# Fitting a nanobody to a helical face of a DUF3572 protein

The surface this nanobody covered was built mostly from helices. Near the target's N-terminus, leucine and isoleucine side chains met a tryptophan from further along the chain to form a hydrophobic patch, with aspartates and arginines close by. The target was a DUF3572 domain-containing protein from Pseudorhodoplanes sp.

Target sequence: MLLGDLIRKFDDGNAALEALMSLNDLALVTRVEAAARENELPVGEYAARATRRYIDQASDEDWLTLIGQMARVTDPAEYFLRQALAQALAGKFG

Starting nanobody, 114 residues: DVQLQESGGGLVQAGGSLRLSCAASGSLLDLLQTGWWRQAPGKEREFVARITIFGKTRLADSVKGRFTISIDSAENTLALQMNRLKPEDTAVYYCFAISSGAYWGQGTQVTVSS

Computed backbone of the complex, before any changes:
Amino acid sequence: MLLGDLIRKFDDGNAALEALMSLNDLALVTRVEAAARENELPVGEYAARATRRYIDQASDEDWLTLIGQMARVTDPAEYFLRQALAQALAGKFG
Amino acid sequence: DVQLQESGGGLVQAGGSLRLSCAASGSLLDLLQTGWWRQAPGKEREFVARITIFGKTRLADSVKGRFTISIDSAENTLALQMNRLKPEDTAVYYCFAISSGAYWGQGTQVTVSS
Repeated sequence: MLLGDLIRKFDDGNAALEALMSLNDLALVTRVEAAARENELPVGEYAARATRRYIDQASDEDWLTLIGQMARVTDPAEYFLRQALAQALAGKFG
Repeated sequence: DVQLQESGGGLVQAGGSLRLSCAASGSLLDLLQTGWWRQAPGKEREFVARITIFGKTRLADSVKGRFTISIDSAENTLALQMNRLKPEDTAVYYCFAISSGAYWGQGTQVTVSS
């Protein structure tokens, strides 16, 4: 599956929830759950919206940094999801 | 791997128009982002325009209102329509794509004479 295909599936809240849970990162999941509750959204939908906003609104510098790091990791899709969620939790992109 | 090939560059008088095209080896619609950067002699590469996998476009402030970016899905080509060209737009224009990494074309020269 191409990375783009995976990202299109992430726009679906169910697929995003599955991907979030597969990260095996309890601290991240807990933070995402809390943020989703604060925004009155299901966890998966919050994650999907965070991912979409990152893709659509990240600066050119953010993209260059992300691409550089993705080239150095075993699972670029996992790395991307962590970065998109981290940015949303920091209050970036709303 | 994504292979990219630009075309459509050339010499044009100030105020004129050019349309750049970029052909890709895979579907452009499956890319996280695709677009154009440019590099003038003696300067660093600068962002021009991009479109995301969700269809959202962004253009650099210096080209807003003059340039338009689009994907022709039937031909699987990325286009940059450049209108009201200025000498300052003179540069090598590079097509780029973001998927599992960054991929760049070899560039096409655009020269705008005063």

All structures and changes in binding described here were predicted by computation, not measured. Residues are numbered sequentially along each chain, not by an antibody scheme.

At the start, all three of the nanobody's binding loops touched the target. From CDR1, Leu32 lay against target Leu3, Ile7 and Trp63. CDR2 reached from target Gly4 and Arg8 across to Ile55 and Asp56, while Ile98 in CDR3 rested on target Trp63 and Ile67. Each step altered the best design so far, called the parent.

## The target's first helix and the CDR3 edge

The first change made to the binder was I53M, in CDR2, and the predicted outcome was an improvement in binding. Like isoleucine, methionine lay against target Gly4, Ile7, Arg8 and Ile55, with a hydrogen bond from its backbone to Arg8. Nearby, binder Asp30 gained a backbone-to-backbone hydrogen bond with target Gly4 and a contact with Asp5, although binder Phe47, Phe54 and Ala102 lost contact with target Asp60, Ile7 and Ile67, respectively. The flexible, unbranched side chain may have let CDR1 settle closer to the helix. This variant became the parent.

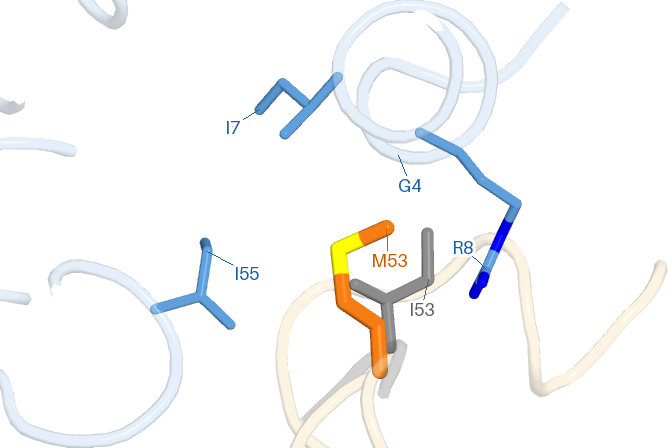
I53M beside target Gly4, Ile7, Arg8 and Ile55, with the old side chain in gray, the new one in orange and target residues in blue. Only one of the repeated predictions is pictured each time, with dashes for its possible hydrogen bonds; some don't hold up in repeat predictions, and the text doesn't count them.

Next came G101Y, in CDR3, which neither helped nor hurt predicted binding. The glycine had only grazed target Ile67, whereas tyrosine reached Ala71. Binder Gln33, Ser100 and Ala102 also picked up contacts with target Trp63, Pro76 and Ile67, respectively. The extra contact brought no clear benefit, and the change was not kept.

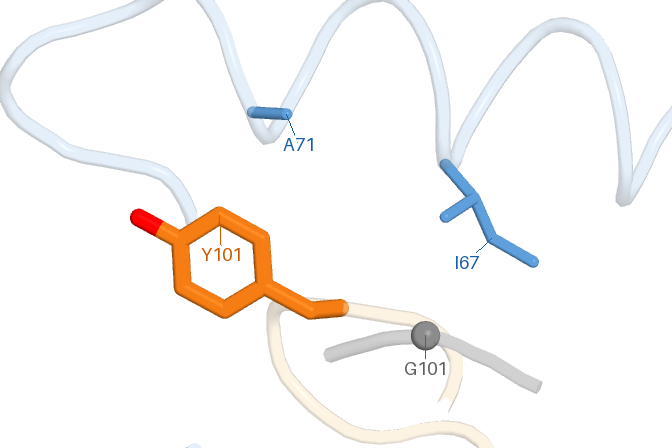
G101Y with target Ile67 and Ala71.

## CDR1 and the CDR2 contacts around target Asp56

With S27V, in CDR1, computed affinity for the target decreased sharply. Ser27 had made no consistent contact with the target, yet the valine variant could not be placed reliably. The contacts did not explain this, though a small polar residue may have helped shape the loop.

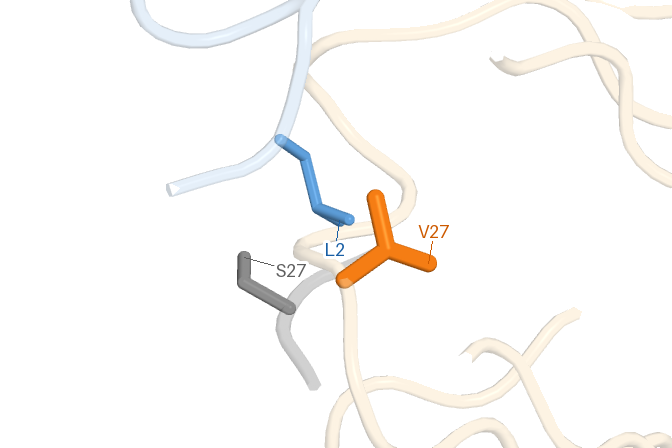
S27V laid onto the parent's pose, near target Leu2.

For S27W, predicted affinity fell far below the parent's, again without a dependable binding position. Valine and tryptophan differ greatly in shape, but both are bulkier and more hydrophobic than serine and lack its hydroxyl. Any of these differences might have disturbed CDR1, and Ser27 stayed.

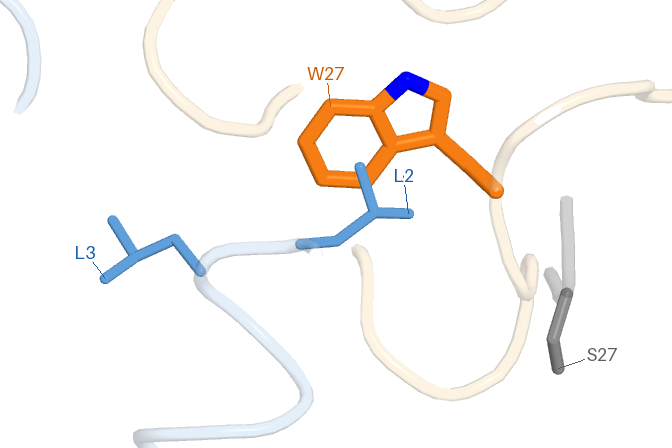
S27W laid onto the parent's pose, near target Leu2 and Leu3.

Between the parent and the CDR2 variant T52Y, the better predicted binder was the parent, by a wide margin. Thr52 had rested on target Ile55 and hydrogen-bonded to Asp56, a pairing suited to a side chain with both a methyl and a hydroxyl. Tyrosine holds its hydroxyl much farther out, on a ring that probably did not fit, and no convincing complex emerged.

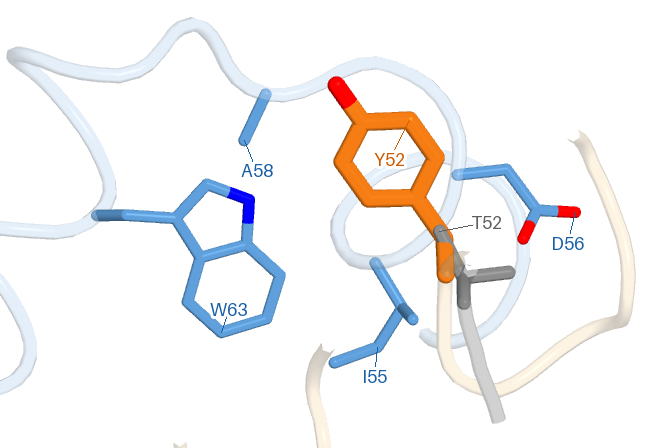
T52Y laid onto the parent's pose, with target Ile55, Asp56, Ala58 and Trp63.

Two changes were then made together, L32T/F54T, and the outcome was a steep decline in modelled binding. In the parent, Leu32 touched target Leu3, Ile7, Ile55 and Trp63, while Phe54 lay against target Asp11, Arg52, Ile55 and Asp56. The variant had no well-defined position. Small, polar threonines probably covered too little of this surface, but neither change could be blamed alone.

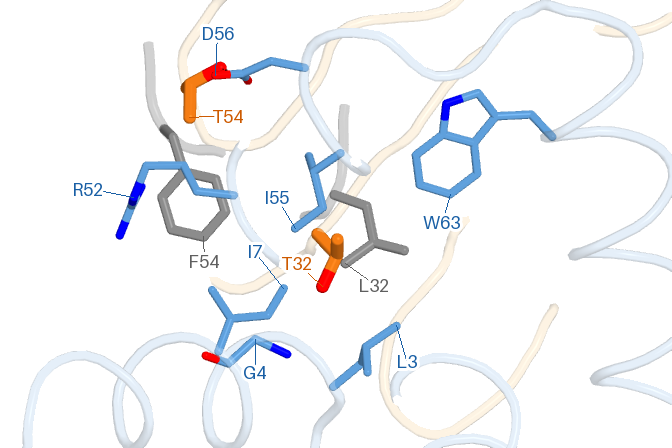
L32T/F54T with target Leu3, Gly4, Ile7, Arg52, Ile55, Asp56 and Trp63.

Binding was evaluated for R58K, in CDR2, which made no appreciable difference to the prediction. Arg58 had formed a salt bridge with target Asp60, which the shorter lysine hardly reached. Binder Arg50 also lost its hydrogen bond to the backbone of target Asp56. These polar links may have been worth little because water competes for them. The parent kept its arginine.

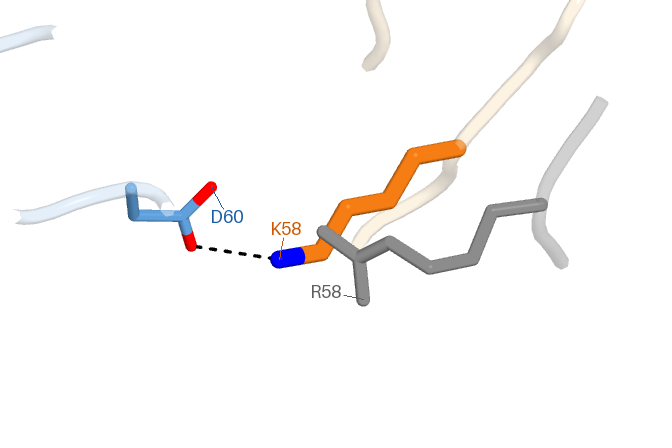
R58K with target Asp60.

## CDR1 along the first helix

The L29A variant's expected affinity dropped greatly. Leu29 had hydrogen-bonded to target Arg8 through its backbone, which alanine could in principle also do, yet the variant's placement became uncertain. The leucine side chain may have braced CDR1 from within, holding that backbone in position.

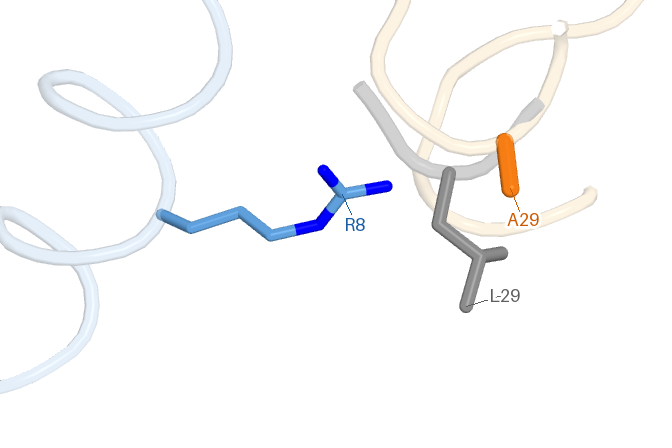
L29A with target Arg8.

For L29F/F54H, computed affinity fell a long way relative to the parent. No reliable complex remained to show the fate of Leu29's bond to target Arg8, or of Phe54's contacts around target Ile55. Phenylalanine could have crowded CDR1, or the smaller, more polar histidine could have packed poorly in CDR2. The pair did not separate these possibilities.

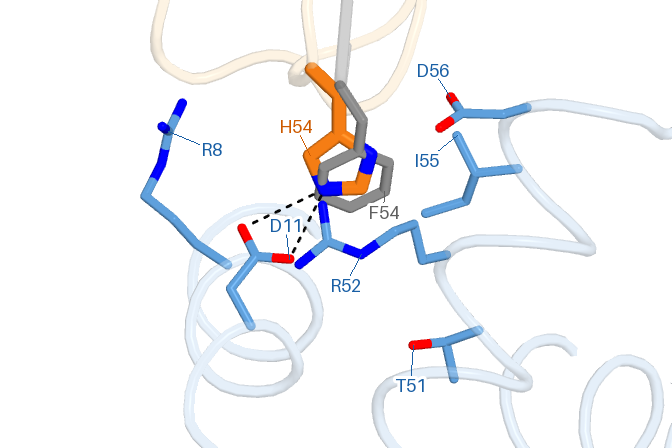
The F54H change with target Arg8, Asp11, Thr51, Arg52, Ile55 and Asp56.

Of the parent and the D30E variant, the parent was predicted to bind far better. Asp30 had touched target Leu2 and Asp5 and shared a backbone hydrogen bond with Gly4, despite the like charge on Asp5. Glutamate kept that charge and added a methylene group, and the binder no longer had a clear position. Side-chain length seemed to matter here.

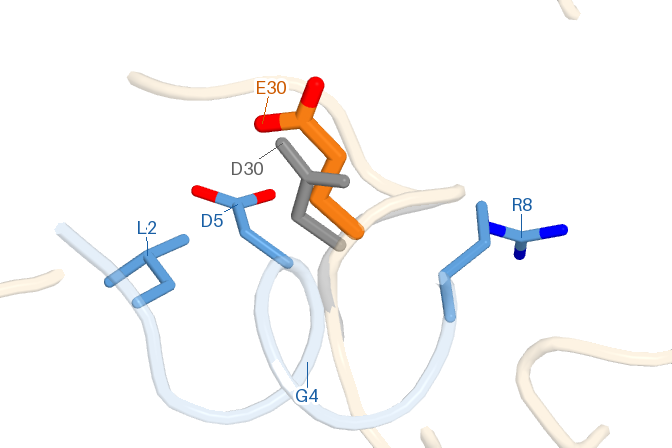
D30E with target Leu2, Gly4, Asp5 and Arg8.

## Target Trp63 and the N-terminal leucines

The change I98T was made in CDR3, and predicted binding was essentially unchanged. Threonine sat against target Trp63 and Ile67 as isoleucine had, and binder Gln33 gained a contact with Trp63. The site apparently accepted a smaller, more polar residue, but the parent was retained.

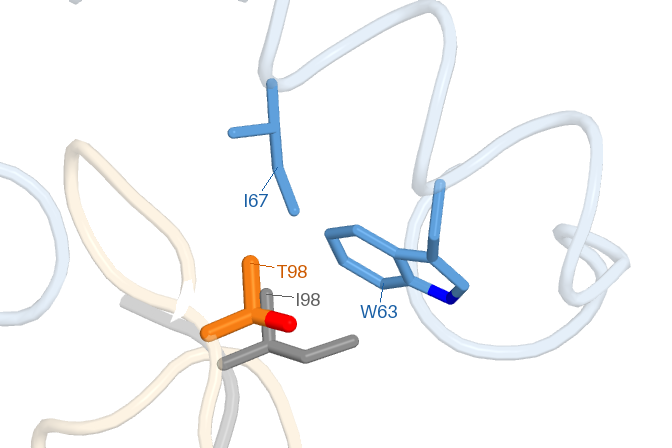
I98T with target Trp63 and Ile67.

Back in CDR1, L31P badly hurt modelled binding. Leu31 had only brushed target Leu2, so lost packing hardly explained why the variant could not be placed with confidence. Proline restricts the backbone and removes its amide hydrogen, which may have distorted the stretch between binder Asp30 and Leu32.

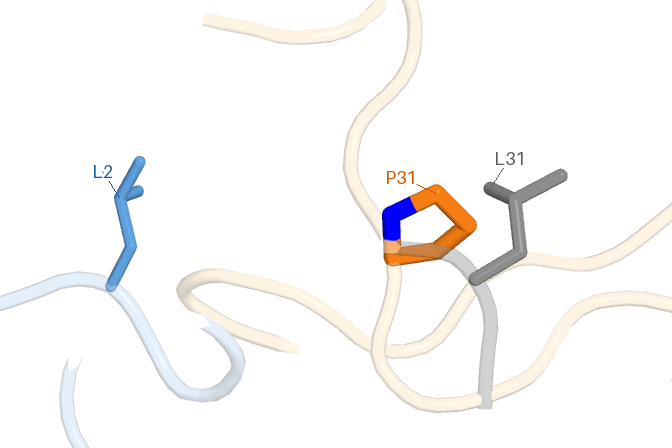
L31P with target Leu2.

The D30Q variant's predicted affinity decreased steeply. A neutral side chain should have relieved any repulsion from target Asp5, but no trustworthy complex remained to preserve Asp30's contacts with target Leu2, Gly4 and Asp5. Since glutamate and glutamine both fared badly, the loop probably depended on aspartate's shorter shape, and charge alone was not enough.

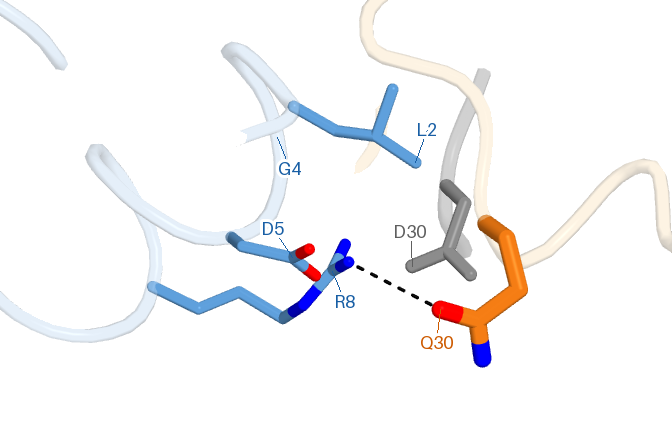
D30Q with target Leu2, Gly4, Asp5 and Arg8.

For S99D, in CDR3, computed affinity rose above the parent's. Serine had made only glancing contact with target Leu2, Leu3 and Met70. Aspartate settled against Leu2 and Leu3 and hydrogen-bonded to the backbone of Leu3 and Gly4. Binder Leu31 also came to rest on target Leu2, and binder Ala102 returned to target Ile67.

Target Leu3 and Gly4 lay at the start of a helix, where backbone NH groups lack their usual partners and the local charge is partly positive. A carboxylate suits such a site, so Asp99 plausibly capped the helix. The new parent carried I53M/S99D.

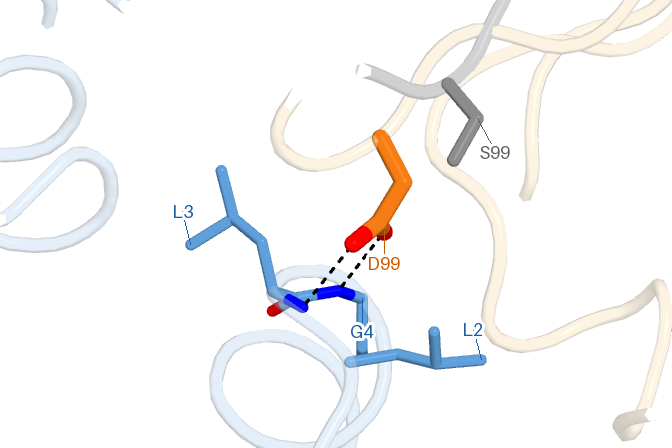
S99D with target Leu2, Leu3 and Gly4.

## Across the hydrophobic patch and its rim

Between this parent and the M53W variant, the predictions strongly favored the parent. Met53 had fitted among target Gly4, Ile7, Arg8 and Ile55, but tryptophan left the binding position unresolved. A space that accepted isoleucine and methionine was probably too tight for a rigid double ring.

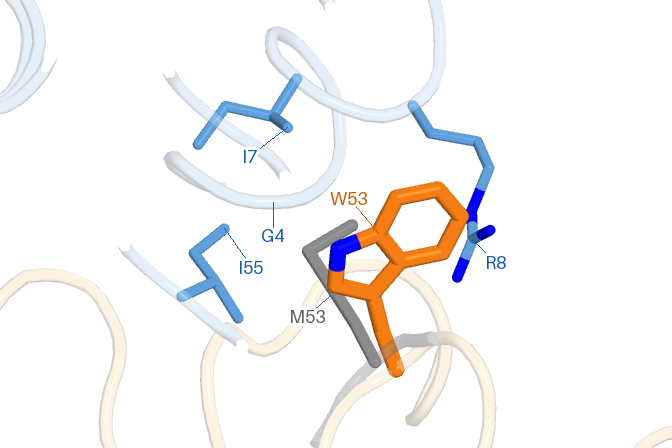
M53W laid onto the parent's pose, with target Gly4, Ile7, Arg8 and Ile55.

The next change was D99Y, and the outcome was a large decline in predicted binding. The carboxylate that had bonded to the backbone of target Leu3 and Gly4 was gone, and no reliable arrangement replaced the old one. Serine had been tolerated here without those bonds, so tyrosine's bulk probably added to the damage.

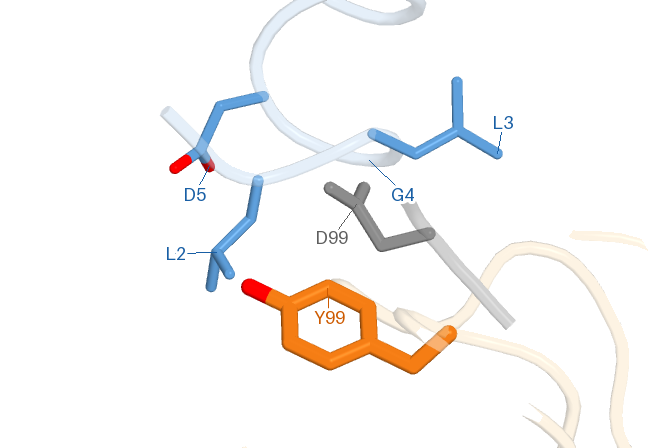
D99Y with target Leu2, Leu3, Gly4 and Asp5.

Binding was evaluated for the CDR3 pair I98N/G101R, which was predicted to help. Asn98 kept isoleucine's contacts with target Trp63 and Ile67, while Arg101 only skimmed target Ile67, much as glycine had skimmed Met70. Elsewhere, binder Val2, Gln33 and Phe47 gained contacts with target Leu2, Trp63 and Asp60, respectively. Binder Asp30 lost a salt bridge to target Arg8, and binder Ala102 left target Ile67.

The local contacts offered no clear explanation. The nanobody may have shifted into a better overall fit, and neither change could be credited alone. Both were carried into the new parent.

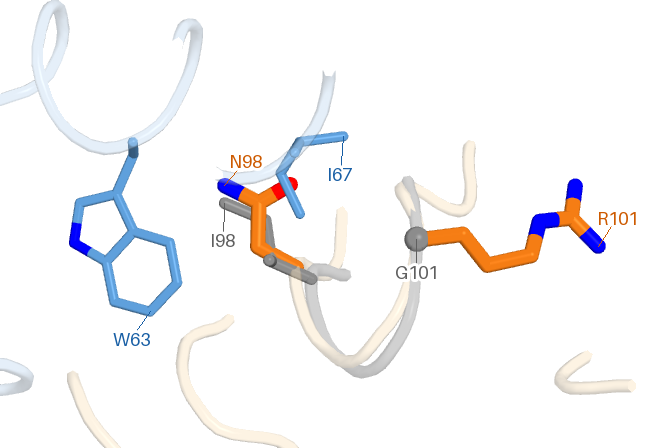
I98N/G101R with target Trp63 and Ile67.

With L32P/M53R, expected affinity decreased greatly. Pro32 still touched target Leu3, Ile7 and Trp63, adding Gly4 and Ile55 but losing Phe80. Arg53 formed a salt bridge with target Asp11 but kept only Ile7 among methionine's partners. Binder Asp30 regained its salt bridge to target Arg8, and binder Ser100 bonded to the backbone of target Leu3.

Against those gains, the backbone hydrogen bonds from binder Leu29 and Asp30 to target Arg8 and Gly4 disappeared, as did the contact between binder Val2 and target Leu2. New salt bridges apparently could not make up for lost packing and backbone bonds, though either change could have been responsible. The pair was dropped.

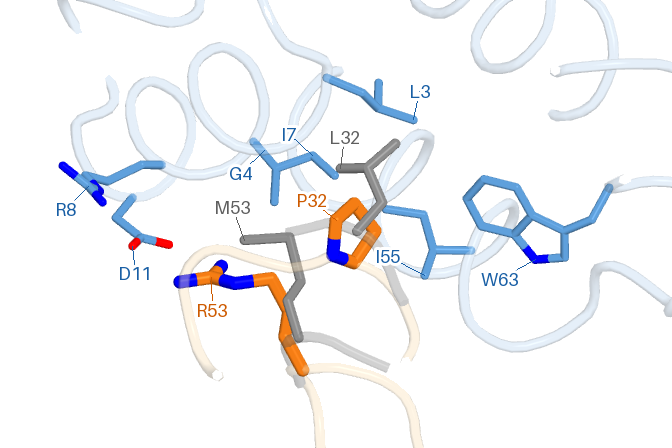
L32P/M53R with target Leu3, Gly4, Ile7, Arg8, Asp11, Ile55 and Trp63.

## The whole interface

The best design overall carried I53M/I98N/S99D/G101R. It was predicted to bind far better than the starting nanobody, and its interface was modelled with confidence.

Final sequence: DVQLQESGGGLVQAGGSLRLSCAASGSLLDLLQTGWWRQAPGKEREFVARITMFGKTRLADSVKGRFTISIDSAENTLALQMNRLKPEDTAVYYCFANDSRAYWGQGTQVTVSS

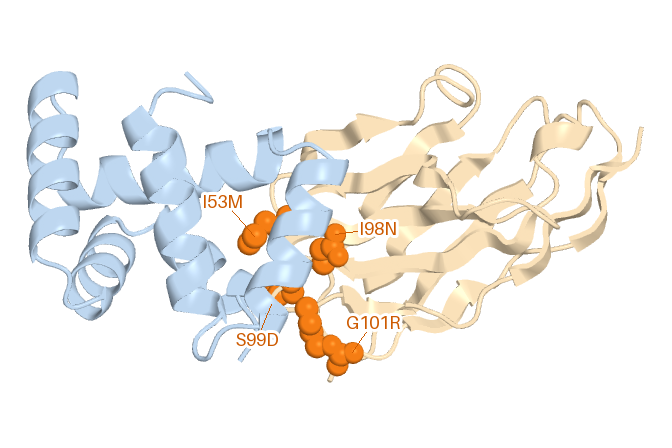
The final complex, with the target in pale blue, the binder in pale orange and side chains that differ from the start as orange spheres.

The predictions favored a binder that covered target Leu3, Ile7, Ile55 and Trp63 with well-fitted hydrophobic side chains: leucine at binder position 32, methionine at 53 and phenylalanine at 54, although 32 and 54 were changed only in pairs. Around that patch they favored short polar residues, with binder Asp99 meeting the backbone at the start of the target's first helix, binder Asp30 lying beside that helix, and binder Thr52 bonding to target Asp56. Binder positions 58, 98 and 101 were more permissive, and Asn98 with Arg101 was the preferred combination.

The predictions argued against large aromatic replacements at binder positions 52, 53 and 99, and against trading hydrophobic packing for salt bridges. They also favored leaving CDR1 intact: every variant that altered Ser27, Leu29, Asp30, Leu31 or Leu32 was predicted to bind far worse, even where the original side chain scarcely met the target.